# Designing a nanobody against a winged helix-turn-helix protein

The target is a winged helix-turn-helix domain-containing protein from Cyanophyceae.

Target sequence: MAGVYKIEISESEAKLKELLRKEKTGSGKERIQVLYLLKTKKAKTVTEAAEMLGRNRVTVQDWLGKYRQGGLEKLLSKKVSTGRPRKVPQWAEKALEKR

Starting nanobody, numbered sequentially along the chain: EVQLVESGGGVVQPGGSLRLSCAASGFTFSNFSMEWVRQAPGKGPEWVSSIFSSIPLTLYADSVKGRFTISRDNSKNTLYLQMNSLRPEDTALYYCARGPTGGGGSGGLKYVYSSQGTLVTVSS

In silico complex, binder last:
């Protein structure tokens, strides 16, 4: 639609699943999970994906901004953290993995 | 103009090996991730393997894991795929693709695919 841009996820579902398997950090897994949820339509909006991960919507929007700018390599750059401790409940991660 | 030219395909018996090459030109090869894709007769494209530019990461489809190895030589602008223990289901047209930039330039999410490919036939 003219004037409206939606996120296009170019990676195949298979590539995203393998990337999830290989990624060792919790933060990296979450960033890849956003792409996976949107690609597979398990989350229909950025807000829904953020809710499923227990993350602030603005944080997920920032990740998608990086993805638009430089793809997976920009998104998964591991240089700088926010400097804040992050808590991810184990039950939340397991709930997002069920199929 | 981006150009990607594959070579190394051929006919091989099951269990055999082949090494594919993809010569790249028209862009700064070291700034981009690269991948191999294949298309079997009558089927859609299937992602095979990826290699990243700025991080030491390689990815493989489950169907080829343990048998195929992707590599690159940035000094020669060349991408490689070593294929071992080949099976009849590996028969396909193999082509390389330039993926997104590794954060050094504008590439967005777009992939650039070769228009030619190299044919691999695994047959007894």
């Amino acid at each position: 639609m003219a004037g409206v841009y939606k996120i296009e996820i170019s990676e195949s579902e298979a590539k995203l699943k393998e990337l999830l398997r290989k990624e060792k950090t919790g933060s990296g897994k979450e960033r890849i999970q956003v792409l996976y949820l949107l690609k597979t339509k398990k989350a229909k909006t950025v807000t829904e994906a953020a809710e499923m991960l227990g993350r602030n919507r603005v944080t997920v929007q920032d990740w998608l901004g990086k993805y638009r700018q430089g793809g997976l390599e920009k998104l998964l750059s591991k240089k700088v953290s926010t400097g804040r401790p992050r808590k991810v409940p184990q039950w939340a991660e397991k709930a997002l993995e069920k199929r | 103009e981006v150009q990607l030219v594959e070579s190394g395909g051929g006919v091989v018996q099951p269990g055999g090996s082949l090494r594919l090459s993809c010569a790249a030109s028209g862009f700064t090869f070291s700034n981009f991730s690269m991948e191999w894709v294949r298309q079997a007769p009558g089927k859609g494209p299937e992602w095979v393997s990826s290699i990243f530019s700025s991080i030491p990461l390689t990815l493989y489809a489950d169907s080829v894991k343990g048998r195929f190895t992707i590599s690159r030589d940035n000094s020669k602008n060349t991408l490689y795929l070593q294929m071992n223990s080949l099976r009849p289901e590996d028969t396909a047209l193999y082509y390389c693709a330039r993926g997104p930039t590794g954060g050094g330039g504008s590439g967005g999410l777009k992939y650039v695919y070769s228009s030619q490919g190299t044919l691999v036939t695994v047959s007894s």

All structures and binding outcomes here are computed, and none is measured.

## Around the target's Glu73 and Lys15

Trial 1 makes the replacements F52H and I55R. The binder's Phe52 rests against the target's Leu72 and Glu73, and its Ile55 only grazes that glutamate. The variant is predicted to bind more weakly. It has no reliable pose, but a smaller, more polar ring may cover the leucine less well.

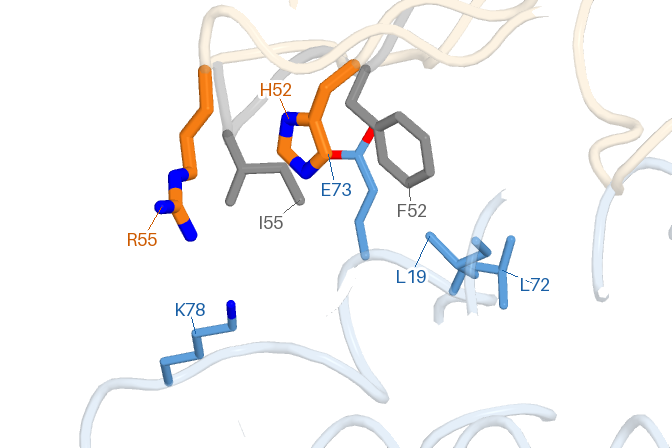
F52H and I55R overlaid on the parent pose near target Leu72, Glu73 and Lys78, with old side chains gray, new ones orange and target residues blue. In every panel, a dashed line is a polar contact in that particular model; the text goes by what most predictions agree on, which may be fewer bonds.

Trial 2 combines S50D, F52G and L109I. Besides the Phe52 packing, this involves Ser50, which hydrogen-bonds to target Lys15, and Leu109, which lies against target Arg68 and bonds through its backbone to target Ser10. The combination ranks worse, and its placement is uncertain. Losing the ring is a plausible cause, though the three effects cannot be separated.

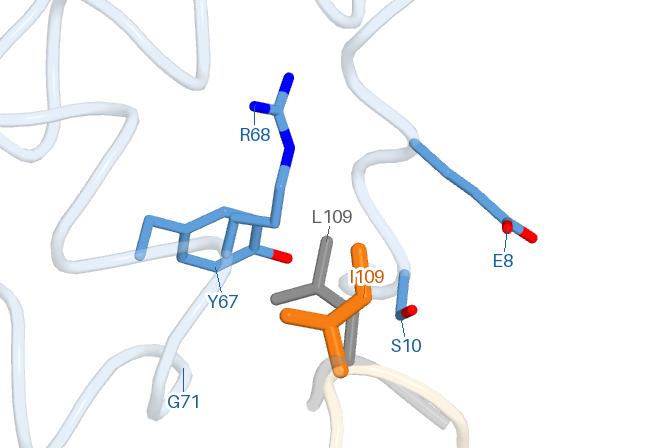
L109I with target Ser10, Tyr67 and Arg68.

Trial 3 tests S50R alone, at the serine bonded to target Lys15. Predicted affinity is lower. No dependable pose emerges, but a long, positive side chain probably crowds and repels the lysine.

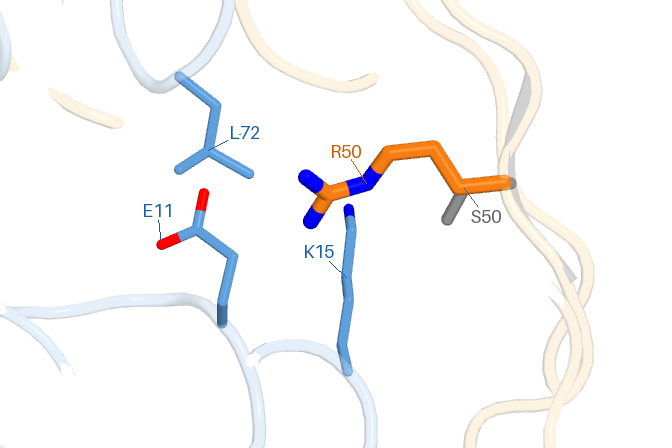
S50R overlaid on the parent pose near target Glu11, Lys15 and Leu72.

Trial 4 introduces S33E, S53W and P100S. Ser33 brushes target Glu73, Ser53 hydrogen-bonds to it through both backbone and side chain, and Pro100 has no consistent partner. The variant ranks about the same, and the parent sequence stays. The nanobody now sits differently: its Glu33 forms a salt bridge with target Lys29, its Ser100 touches that lysine, and its Trp53 meets target Glu30, Gln33 and Leu53. The tie therefore says little about the original site.

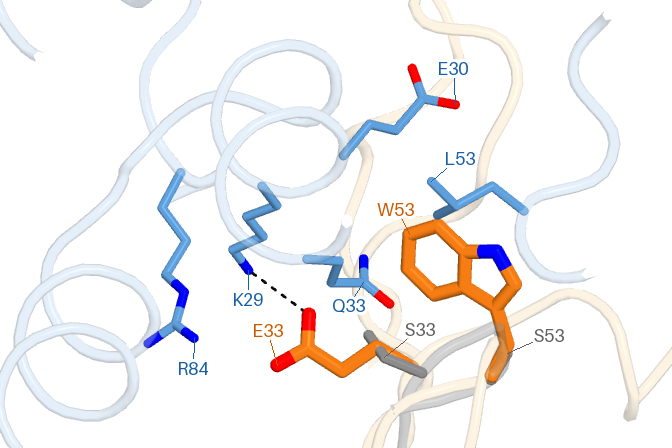
S53W and S33E near target Lys29, Glu30, Gln33 and Leu53, with the old binder overlaid on the new pose.

Trial 5 pairs F52N with P100Y, changing the ring over target Leu72 and the proline that lacks a steady contact. The pair comes out behind in the prediction, without a trustworthy pose. Asparagine likely cannot supply the hydrophobic surface of phenylalanine, although the tyrosine may also cost something.

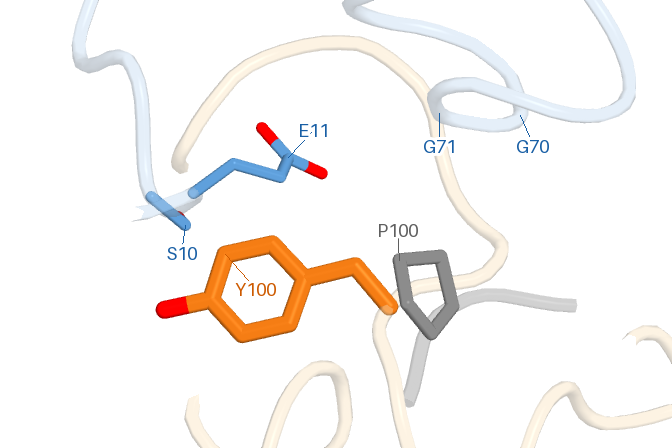
P100Y overlaid on the parent pose near target Ser10, Glu11, Gly70 and Gly71.

Trial 6 makes only S53E, at the serine doubly bonded to target Glu73. This is predicted to weaken binding. The new contacts are uncertain, but exchanging a hydrogen-bond donor for a negative charge beside a glutamate should be unfavorable.

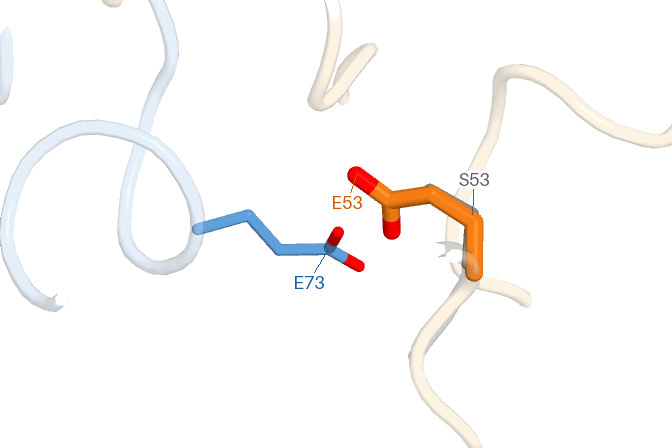
S53E overlaid on the parent pose beside target Glu73.

Trial 7 joins S53R, at the same serine, with L59F. Leu59 nestles among target Lys15, Glu18, Leu19 and Lys22. The variant ranks worse and cannot be placed reliably. Arginine complements the charge of target Glu73, so size may be the problem, at either position.

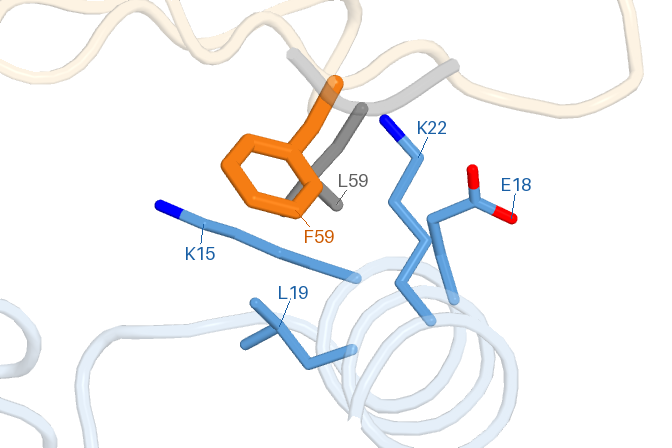
L59F with target Lys15, Glu18, Leu19 and Lys22.

## The binder's CDR3 and CDR2 loops

Trial 8 makes G108S and L109I in CDR3, the binder's long third loop. Gly108 has no regular partner, while Leu109 contacts target Ser10 and Arg68. The pair is predicted to strengthen binding and becomes the parent sequence. Ile109 now lies along target Arg68, Gln69 and Gly70, and the binder's Tyr111 gains packing against target Glu11. Ser108 makes no lasting contact. The loop may seat better, through either replacement. L109I was also in trial 2, which suggests that its companions caused that loss.

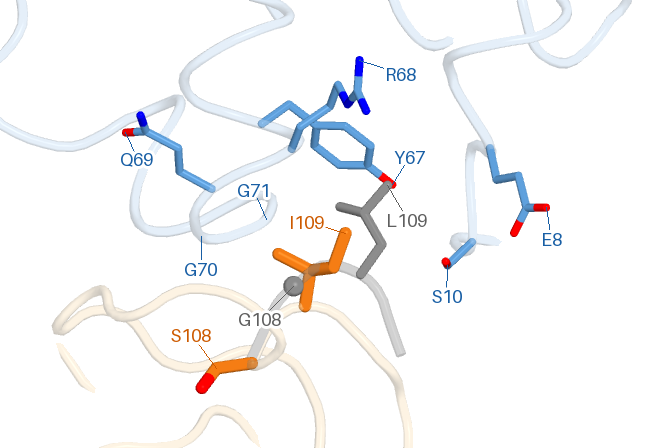
L109I and G108S with target Ser10, Arg68, Gln69 and Gly70.

Trial 9 makes F52K and S54Y in CDR2. Phe52 covers target Leu72 and Glu73, and Ser54 bonds to that glutamate through backbone and side chain. Predicted affinity is far lower, with no credible pose. A possible charge pair with the glutamate seems a poor trade for a ring and a small hydrogen-bond donor.

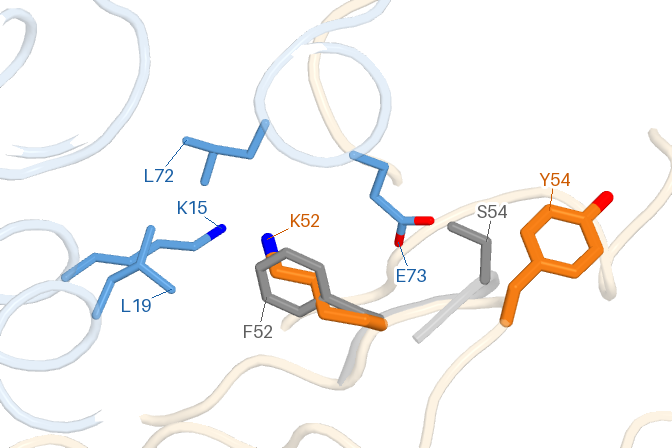
F52K and S54Y overlaid on the parent pose near target Lys15, Leu19, Leu72 and Glu73.

Trial 10 combines F52V and I109H, altering the packing against target Leu72 and Glu73 and against target Arg68 through Gly70. It comes out far behind in the prediction, and its pose is unresolved. Valine is hydrophobic but perhaps too short, and histidine may fit the second patch poorly.

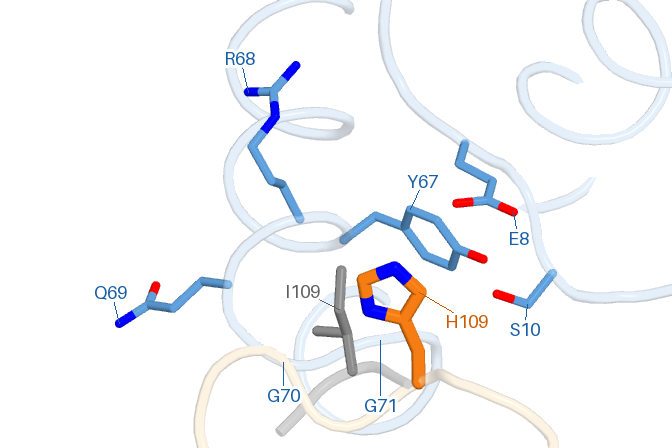
I109H with target Ser10, Arg68, Gln69 and Gly70.

Trial 11 tests I55R alone, at the isoleucine that skims target Glu73. The variant is predicted to bind more tightly and is carried forward. Arg55 forms a salt bridge with target Glu23 and a hydrogen bond to the backbone of target Leu76. Elsewhere, the binder's Ser33 settles against target Glu73, and its Tyr60 backbone bonds to target Glu18. Arginine's reach and charge probably explain the gain, and the result points to F52H as the liability in trial 1.

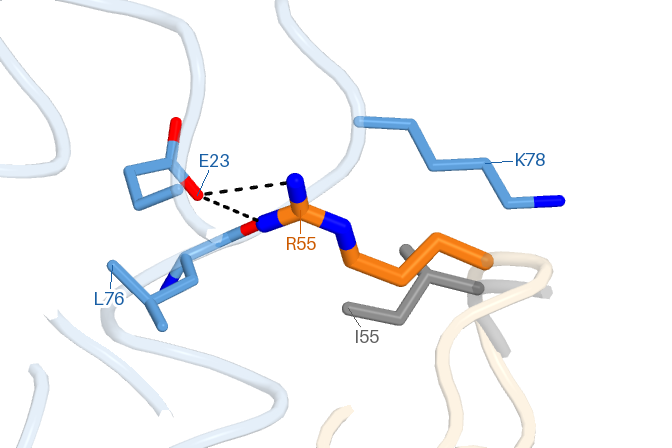
I55R with target Glu23, Leu76 and Lys78.

## The partners of the target's Lys15

Trial 12 brings together S33E, G104P and V112Y. Ser33 rests on target Glu73, whereas Gly104 and Val112 have no stable contacts. The trio ranks better and becomes the parent sequence. Glu33 forms a salt bridge with target Lys15, keeps the packing against target Glu73 and adds a backbone hydrogen bond to it. The backbones of binder Gly102, Gly107 and Ile109 gain bonds to target Gln69, Arg68 and Ser10, respectively, while binder Pro100 loses a contact with target Gly71. The salt bridge is an appealing explanation, but Pro104 and Tyr112 could shape the loop even though neither steadily touches the target.

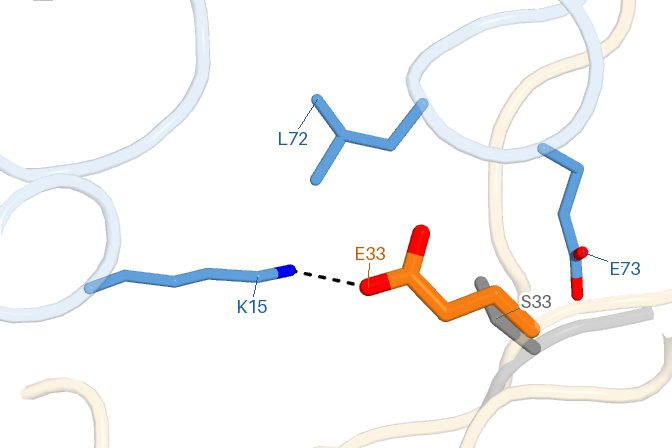
S33E with target Lys15, Leu72 and Glu73.

Trial 13 makes Y111D. Tyr111 lies against target Ser10 and Glu11 and hydrogen-bonds to target Glu11 and Lys15. The replacement is predicted to weaken binding greatly. Asp111 holds no contact, and the bonds from binder Gly102 and Gly107 disappear too. Aspartate is probably too short and may be repelled by the glutamate, and the wider losses suggest that tyrosine anchors the loop.

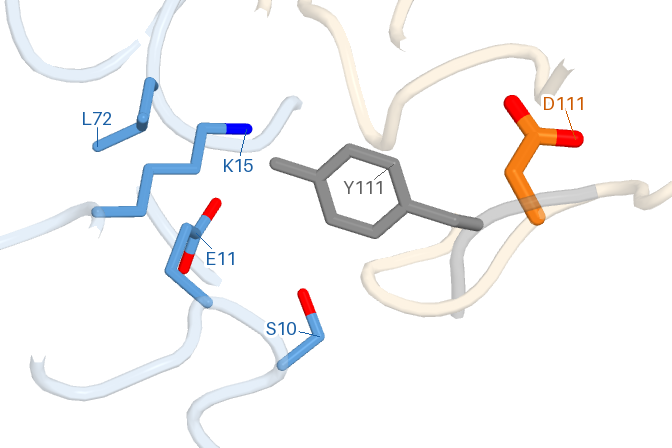
Y111D with target Ser10, Glu11, Lys15 and Leu72.

## Near the target's Glu23 and Arg68

Trial 14 combines F52E, R55F and G102Q. Phe52 still covers target Leu72 and Glu73, Arg55 now only brushes target Glu23 and Leu76, and Gly102 bonds backbone to backbone with target Gln69. The variant ranks far worse and lacks a convincing pose. An acid facing a leucine and a glutamate is a likely cause, though all three replacements may contribute.

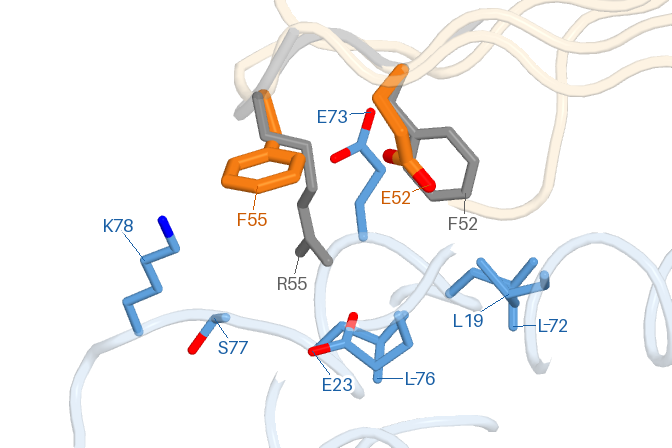
F52E and R55F overlaid on the parent pose near target Glu23, Leu72, Glu73 and Leu76.

Trial 15 makes S53T and L57F. Ser53 bonds twice to target Glu73, and Leu57 leans on target Lys22. The pair is predicted to bind more weakly. Thr53 keeps both bonds and adds packing, and Phe57 spreads over target Leu19, Lys22 and Glu23. However, binder Thr58 and Gly107 lose their backbone bonds to target Lys22 and Arg68. The added bulk may shift the binder enough to outweigh the local gains.

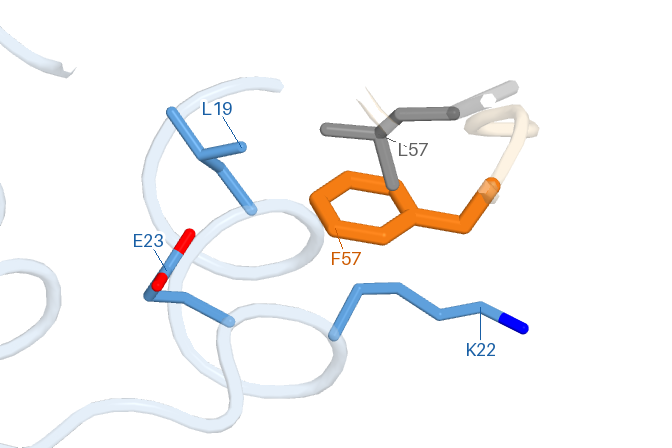
L57F with target Leu19, Lys22 and Glu23.

Trial 16 introduces G103W and G107M. Gly103 lightly touches target Arg68 and Gln69, and the Gly107 backbone bonds to that arginine. Predicted affinity is lower. Trp103 finds no steady partner, and Met107 merely grazes the arginine, without the hydrogen bond. The loop may need glycine's small size or flexibility at one or both positions.

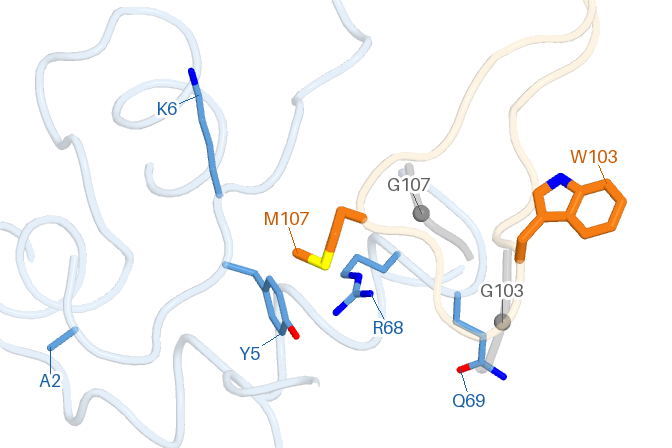
G107M and G103W with target Tyr5, Lys6, Arg68 and Gln69.

## The whole interface

The best design comes from trial 12 and ranks far better than the start, with a confidently predicted interface. It carries S33E, I55R, G104P, G108S, L109I and V112Y.

Final sequence: EVQLVESGGGVVQPGGSLRLSCAASGFTFSNFEMEWVRQAPGKGPEWVSSIFSSRPLTLYADSVKGRFTISRDNSKNTLYLQMNSLRPEDTALYYCARGPTGGPGSGSIKYYYSSQGTLVTVSS

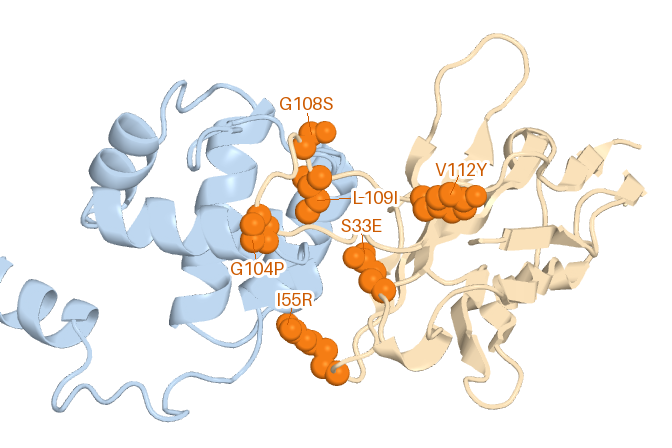
The final complex, with the target pale blue, the binder pale orange and side chains that differ from the start as orange spheres.

The predictions favor a binder that surrounds target Lys15 with acids and hydroxyl groups, here Glu33, Glu35, Ser50 and Tyr111. Target Leu72 and Glu73 suit a nonpolar aromatic ring at binder position 52 and small hydrogen-bond donors at 53 and 54. Every variant lacking Phe52 ranks worse, although none changes it alone.

The binder's Trp47, Leu57 and Leu59 provide hydrophobic packing along the target helix from Ala14 to Lys22. Arginine is favored over isoleucine at binder position 55, although its salt bridge does not persist. The preferred CDR3 has Ile109 and Tyr111 for packing, with Gly102 and Gly107 offering their backbones to target Gln69 and Arg68.

The clearest things to avoid in the binder are arginine at 50, glutamate at 53 and aspartate at 111, each predicted to weaken binding on its own. Combined replacements also argue, less firmly, against extra bulk at 54, 57, 59, 103 and 107.